Scientist: The target is cytochrome b5, with this sequence: MSGEKKIITLAELQEHDTAKSLWIAINNHVYDITKFLDEHPGGEEVLLDQAGQRATEAFEDVGHSNEARELMKDYHIGELAKDDHEGGYEPQTSSCKLS

The starting minibinder is: SKMKIIRKIRELYRIVKKAENGEEPLDYKEVRRLGLELADMFERQGFYDAANATRRYVREGRVTTKFLAALMLYLIFN

This is the structural model for those sequences.
């Protein structure tokens, strides 16, 4: 899946807010987690409330490993359009502040 | 089982959500009780990172709907 990349707007992300199709954004990357809901119904109430939202801060606070981040690639479907990126939050970033 | 953990997360989520919406005051004692039960459930399933984070957030008074959603994401990827 790593060779294909789709640009997703925030509006498009927000259209996927149901148990039939649920997307979230983490670090400006979009993940389709609908299969999780199919495997274990009952979790959708919690995740649907976060649907269409950027979830980077909450995701990082749990402290996911690099291995978990590699597994997330199986759910990755695209990136947020640049105009829709989370502003001001840059976990693990080196910040481009050079001259 | 992950099903029991999901049900506990939902139970805690509903309590915290009502408080965040201003519908009810936050019941700190109930959130702590359910949060520590949730951490024990994570630990029994071998999810030590989630158990530790949950106990830390309970201790700090930071159990929010966003944190609970992050725990649900943890179950997906682990």
């Amino acid at each position: 899946m790593s060779g294909e990349k789709k640009i997703i707007t925030l509006a498009e992300l927000q259209e996927h807010d149901t148990a039939k199709s649920l997307w979230i954004a983490i670090n400006n990357h979009v993940y389709d987690i609908t299969k999780f809901l199919d495997e274990h119904p009952g979790g959708e109430e919690v995740l649907l409330d976060q649907a269409g939202q950027r979830a980077t801060e909450a995701f990082e606070d749990v402290g996911h490993s690099n291995e978990a981040r590699e597994l997330m690639k199986d759910y990755h479907i695209g990136e947020l359009a640049k105009d829709d990126h989370e502003g001001g939050y840059e976990p693990q970033t080196s910040s481009c502040k050079l001259s | 089982s992950k099903m029991k953990i999901i049900r506990k997360i939902r139970e805690l989520y509903r309590i915290v959500k009502k408080a965040e919406n201003g519908e009810e005051p936050l019941d700190y004692k109930e959130v702590r009780r359910l949060g520590l039960e949730l951490a024990d459930m994570f630990e029994r399933q071998g999810f030590y990172d989630a158990a530790n984070a949950t106990r830390r957030y309970v201790r700090e008074g930071r159990v929010t709907t966003k944190f609970l959603a992050a725990l649900m994401l943890y179950l997906i990827f682990n």

Colleague: All structures and outcomes here are computed predictions, untested by experiment.

Scientist: What happens in the first trial, L68M+L73F in the binder's helix 4?

Colleague: L68 grazes target V46, and L73 rests against target I24 and L47. The variant ranks about level with the starting design, which remains the reference, our best so far. F73 adds target I33 and F59 while M68 stays marginal, so there seems to be room for a ring but little reward.

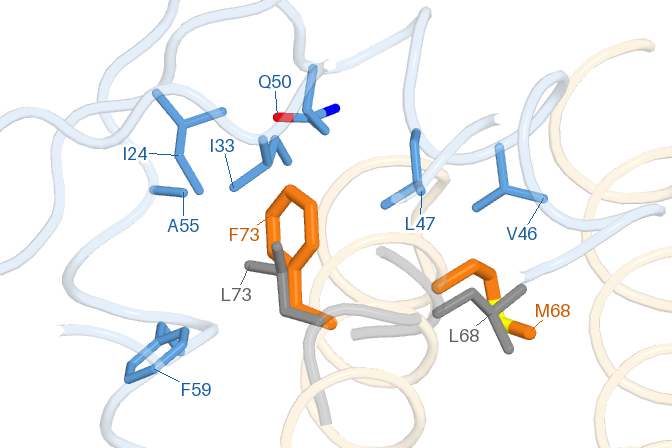
L73F and L68M are shown near target I24, I33, V46, L47 and F59, with old side chains gray, new ones orange and target residues blue. The close-ups each come from a single predicted structure, whose polar contacts are dashed; only those that persist from model to model count as bonds in the text.

Scientist: And R56F+F77I?

Colleague: R56 in helix 3 brushes target D61, while F77 in helix 4 meets target F59, M72 and Y75. The ranking hardly moves. F56 finds no lasting partner, and I77 contacts target A68 and M72, perhaps preserving enough hydrophobic contact.

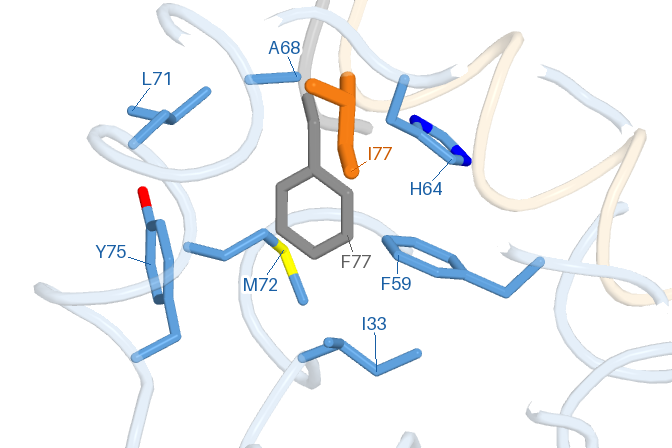
F77I is shown with target F59, A68, M72 and Y75.

Scientist: What about Y13H+K66N?

Colleague: Y13 in helix 1 lies against target V46 and hydrogen-bonds to target D49. K66 in helix 4 skims target Q50 and A58. This ranks alongside the reference. H13 keeps tyrosine's contacts and N66 hydrogen-bonds to target Q50, but binder R14 loses its salt bridge to target E45, possibly offsetting the gains.

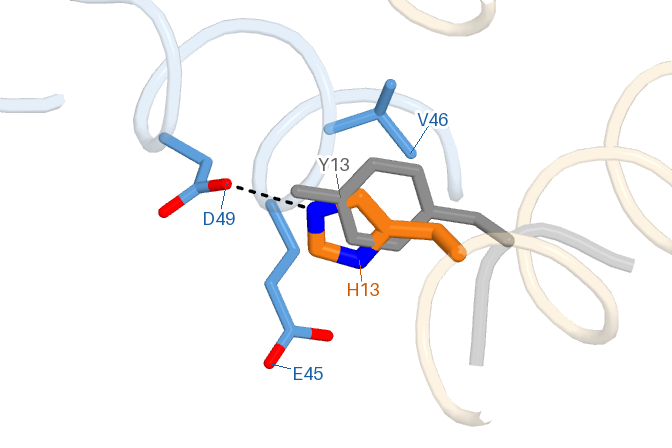
Y13H appears beside target E45, V46 and D49.

Scientist: How does Y13F+M72F+L75V fare?

Colleague: Besides Y13, this changes two helix 4 residues: M72, nestled against target G43, V46 and L47, and L75, just reaching target F36. The rank is essentially unchanged. F13 keeps its neighbors without the hydrogen bond, F72 meets target H40, G43 and L47, and V75 loses touch. Another large hydrophobic residue seems acceptable at 72.

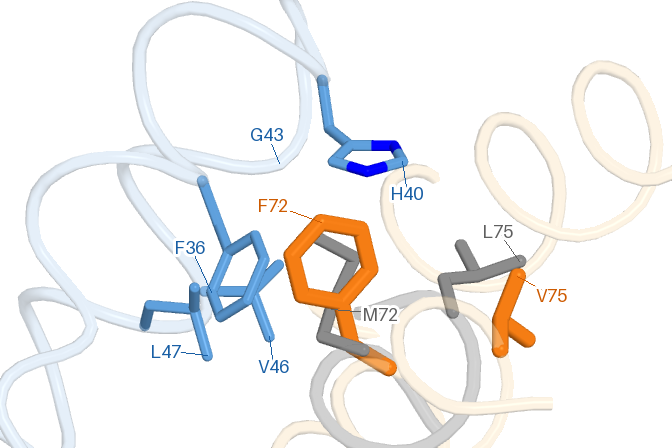
M72F and L75V are drawn with target F36, H40, G43, V46 and L47.

Scientist: What does R62Q+Y74I+L75I do?

Colleague: Loop residue R62 lightly touches target D61, as L75 does target F36, and Y74 in helix 4 leans on target V62 and H64. It ranks about the same. Among the new residues only I74 holds a contact, with target V62, suggesting the lost ones matter little here.

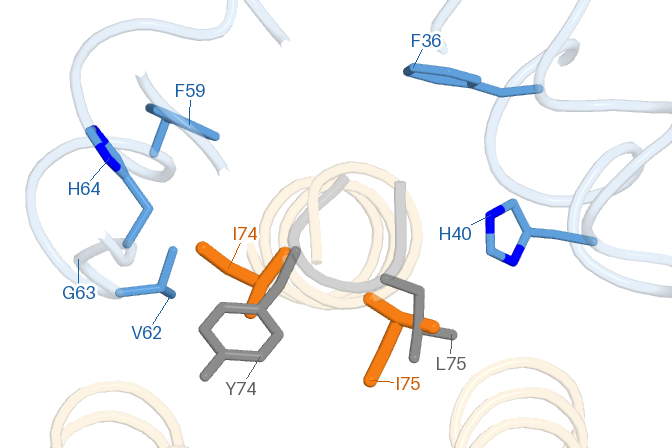
Y74I and L75I are shown near target F36, V62 and H64.

Scientist: And R62H+K66Q?

Colleague: Both old residues are peripheral, R62 by target D61 and K66 by target Q50 and A58. The variant ranks roughly even. H62 has no stable contact, and Q66 hydrogen-bonds to the backbone of target R54, which may merely replace a bond to water.

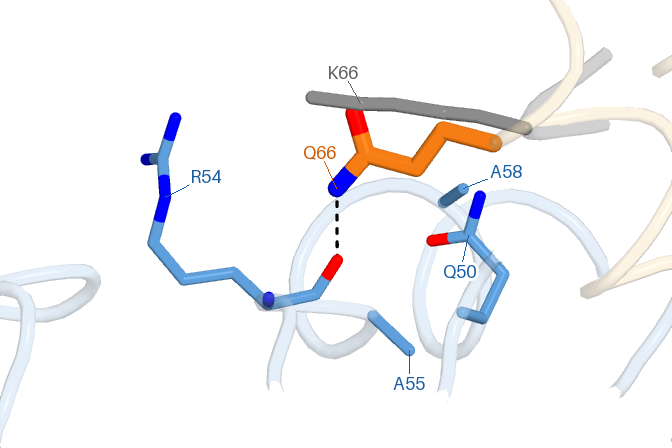
K66Q appears with target Q50, R54 and A58.

Scientist: What comes of R62L+T65V?

Colleague: R62 brushes target D61, and T65, early in helix 4, brushes target Q50. There is no real change in rank. L62 disengages and V65 only skims target D49 and Q50, so neither seems to bury much hydrophobic surface.

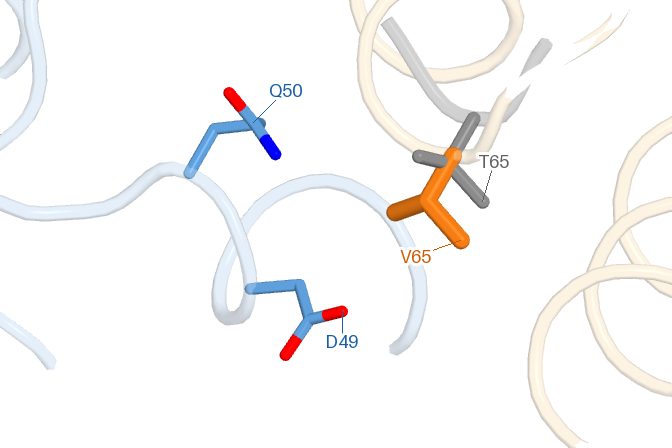
T65V is shown beside target D49 and Q50.

Scientist: How about I6M+A53R+R62Y?

Colleague: I6 in helix 1 sits against target H40 and G42. A53 in helix 3 grazes target V62, and R62 grazes target D61. This also ranks level, leaving the starting design as the reference. R53 hydrogen-bonds to the backbone of target D61, but M6 keeps only target H40 and Y62 has no partner. Gains and losses may cancel.

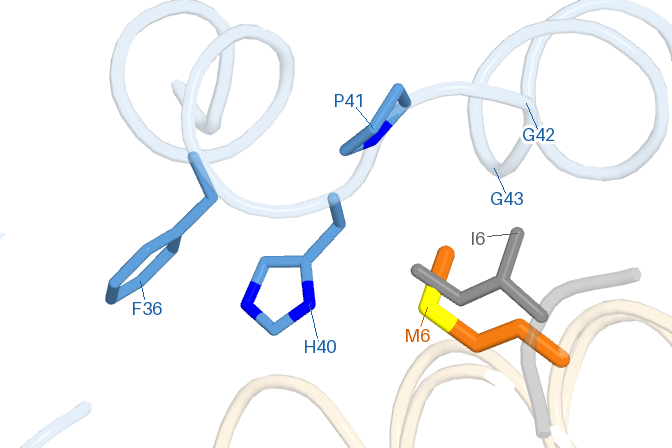
I6M is drawn near target H40, P41 and G42.

Scientist: What happens with E20R+I76N?

Colleague: E20 in helix 1 has no lasting target contact, and I76 in helix 4 rests on target I33 and F36. The pair ranks higher and becomes the reference. R20 forms a salt bridge with target D49, while N76 lies against target F36 and H40, hydrogen-bonding to the histidine. Charge matching and the new polar bond could each help, but this trial cannot separate them.

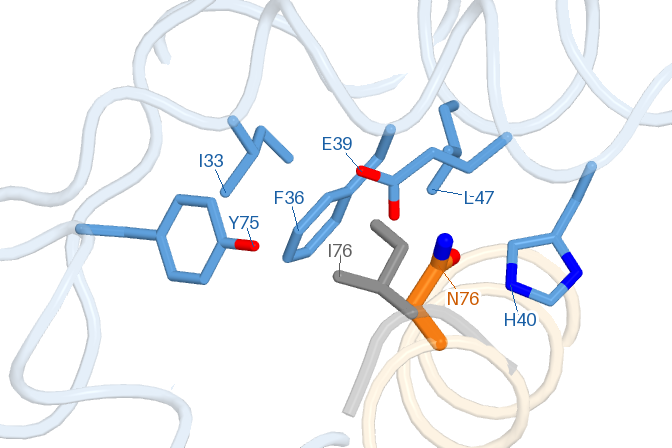
I76N is shown among target I33, F36, E39 and H40.

Scientist: And T65K+M72G+L73F?

Colleague: In this reference, T65 hydrogen-bonds to target D49 and Q50, M72 covers target G43, V46 and L47, and L73 meets target F36 and F59. The variant ranks far lower. K65 pairs with target D49 while binder R20 loses that bridge, F73 reaches a broader hydrophobic patch, and G72 holds no contact. Glycine removes packing and tends to weaken helices, making it a plausible but unisolated cause.

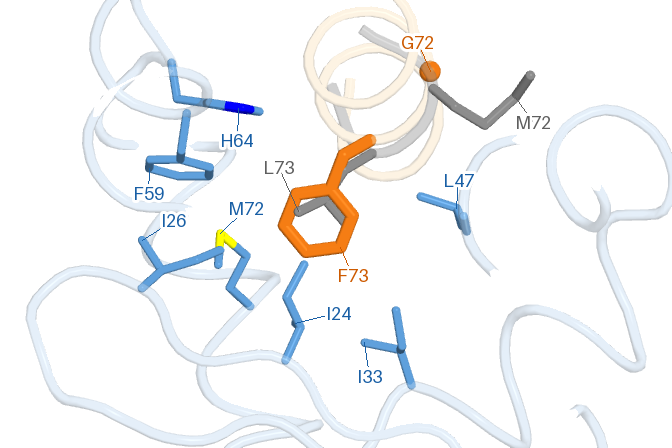
L73F and M72G appear with target I26, I33, L47 and F59.

Scientist: What about R20E+M72T?

Colleague: R20 bridges to target D49, and M72 covers target G43, V46 and L47. Replacing both ranks lower. E20 loses the bridge, although binder K17 takes it up, and T72 retains only target L47. The reversed charge, the shorter side chain or both could be responsible.

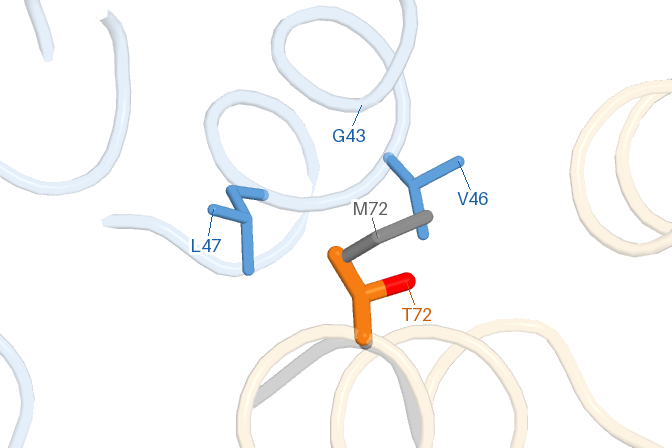
M72T is drawn beside target G43, V46 and L47.

Scientist: How does K17R+T65P+F67S do?

Colleague: K17 in helix 1 has no stable partner in the reference, T65 hydrogen-bonds to target D49 and Q50, and F67 in helix 4 touches target V62. This ranks higher, and all three edits carry forward. R17 forms a salt bridge with target E45, P65 only brushes threonine's former partners, and S67 leaves the interface. The bridge may help, and proline may suit the beginning of a helix, but no edit can take individual credit.

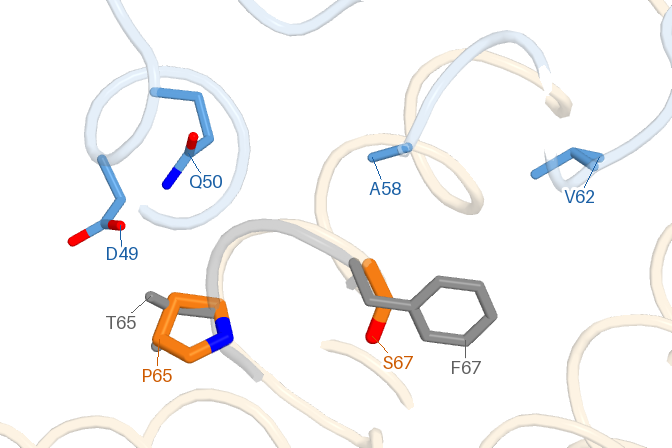
T65P and F67S are shown with target D49, Q50, A58 and V62.

Scientist: What does K66M+N76T give?

Colleague: K66 now lies along target Q50 and A58, hydrogen-bonding to Q50. N76 contacts target F36 and H40 and hydrogen-bonds to target E39. The result ranks much lower. M66 keeps the packing, T76 shifts to target I33, F36 and Y75, and neither keeps its hydrogen bond. Those polar losses may explain the drop.

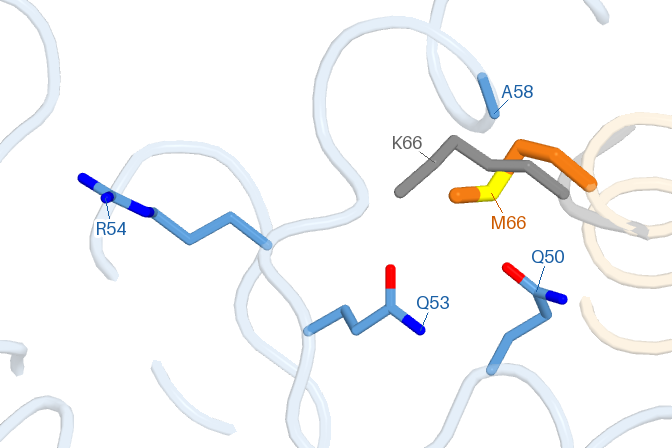
K66M appears near target Q50, Q53 and A58.

Scientist: And F77Y alone?

Colleague: F77 sits among target F36, A68, L71 and M72. With tyrosine, the design ranks far lower. Y77 trades target F36 for H64, and binder A69 loses target V46. Since isoleucine is tolerated in an earlier combination, the likely problem is fitting a polar hydroxyl into a hydrophobic pocket.

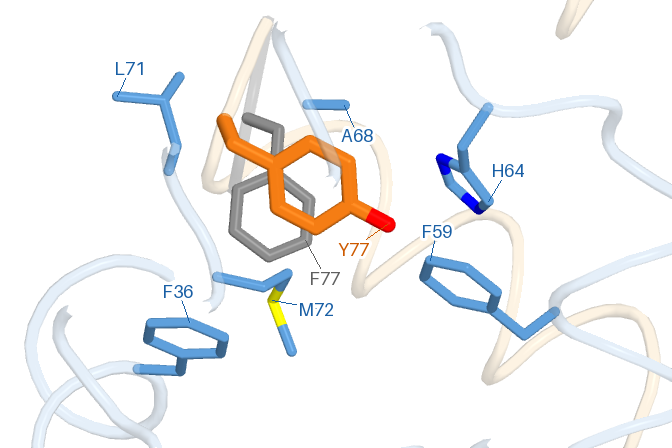
F77Y is shown among target F36, H64, A68, L71 and M72.

Scientist: What about A69M?

Colleague: A69 in helix 4 touches target V46 and Q50. Methionine ranks higher and joins the reference. M69 keeps target Q50 and reaches target I24 and L47, so its long, flexible side chain probably fills hydrophobic space that alanine leaves empty. Binder K66 also gains a hydrogen bond to target Q53.

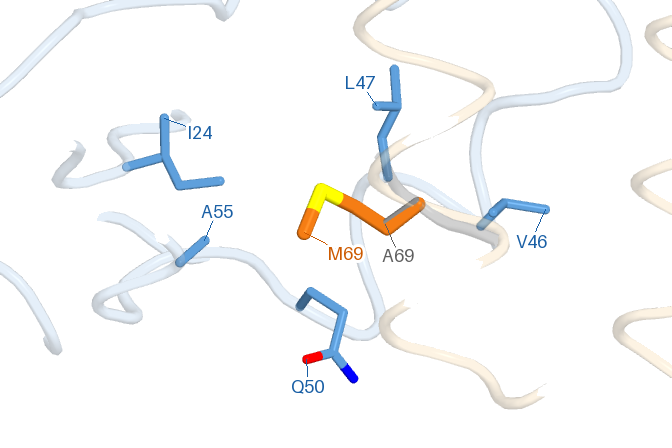
A69M is drawn with target I24, V46, L47 and Q50.

Scientist: How does P65K fare?

Colleague: P65 makes only glancing contact with target D49 and Q50. The edit ranks lower. K65 touches them just as lightly, so its own contacts offer no explanation. Elsewhere, binder R20 loses its bridge to target D49 and binder K66 its hydrogen bond to target Q50, suggesting an indirect effect.

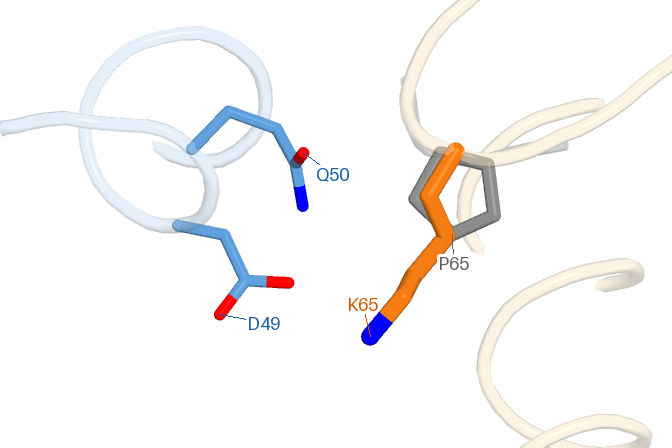
P65K appears beside target D49 and Q50.

Scientist: What happens with M72G+L73F, keeping P65?

Colleague: M72 now spans target H40, G43, V46 and L47, and L73 meets target F36 and L47. The pair ranks far lower. G72 only grazes target H40 and P41, although F73 adds target I33 and H40. L73F is tolerated in the first trial, so losing methionine is the likelier cause, though the background differs.

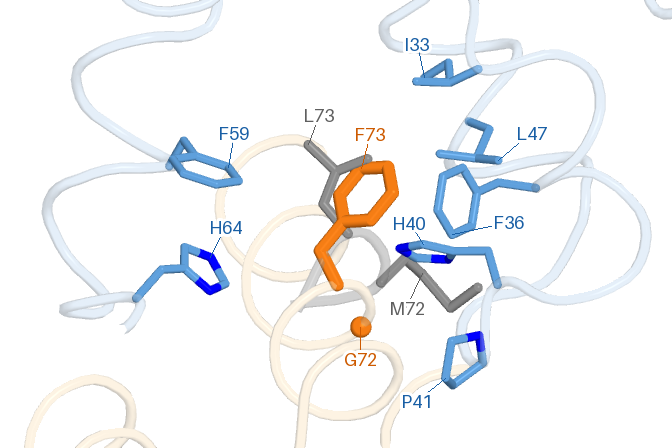
L73F and M72G are shown near target I33, F36, H40, P41 and L47.

Scientist: And N76L?

Colleague: N76 rests against target F36 and H40, with hydrogen bonds to target E39 and H40. Leucine ranks much lower. L76 contacts target I33 and F36, like the original isoleucine, and loses those bonds. With the isoleucine and threonine results, this single edit suggests that asparagine's amide suits the spot better than hydrophobic packing does.

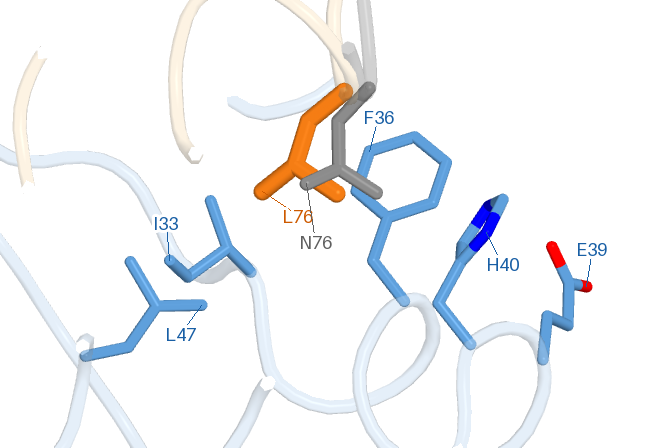
N76L is drawn among target I33, F36, E39 and H40.

Scientist: What does R10L do?

Colleague: R10 in helix 1 lies against target G42. The variant ranks lower, so the reference stands. L10 moves to target E45, and binder I6 also loses G42. Removing a positive charge beside an acidic surface may hurt, even though R10 has no salt bridge in this reference.

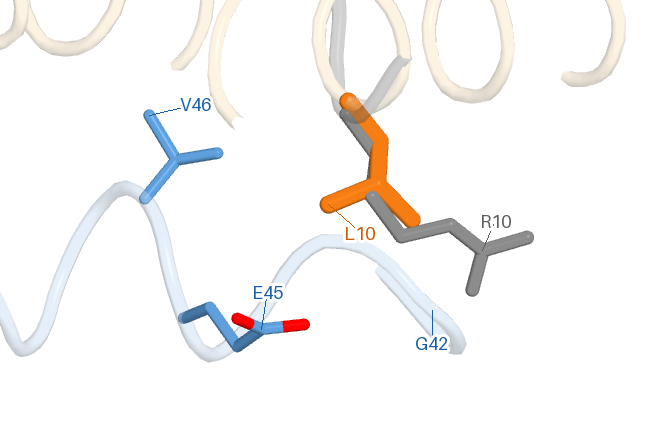
R10L appears with target G42, E45 and V46.

Scientist: Which design is best overall?

Colleague: The one carrying K17R+E20R+T65P+F67S+A69M+I76N. It ranks far higher than the start, and its interface is predicted with confidence. Its sequence is: SKMKIIRKIRELYRIVRKARNGEEPLDYKEVRRLGLELADMFERQGFYDAANATRRYVREGRVTPKSLMALMLYLNFN

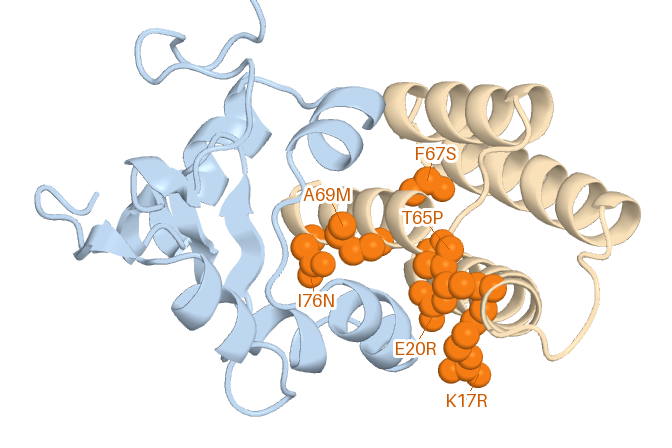
The whole final complex shows the target in pale blue and the binder in pale orange, with side chains changed from the start as orange spheres.

Scientist: So what does this target want from a binder?

Colleague: The predictions favor a hydrophobic face on helix 4: methionine at 69 reaching target I24 and L47, a large nonpolar residue at 72 over target G43 and L47, leucine or a similarly nonpolar residue at 73, and phenylalanine at 77 beside target F36, A68 and M72. Within that face they favor a polar exception, N76, bonding to target E39 and H40.

Around it, they favor positive charge on helix 1, with R10 retained, R14 and R17 facing target E45, and R20 facing target D49. Proline is preferred to lysine at 65, and a hydrogen-bonding residue seems to suit 66, though the evidence for 17, 20 and 66 comes from combined edits.

The changes to avoid are tyrosine at 77, leucine at 76 or 10, and probably any small residue at 72. Extra contacts alone do not reliably raise the predicted rank, so each side chain's size and polarity should match the patch it meets.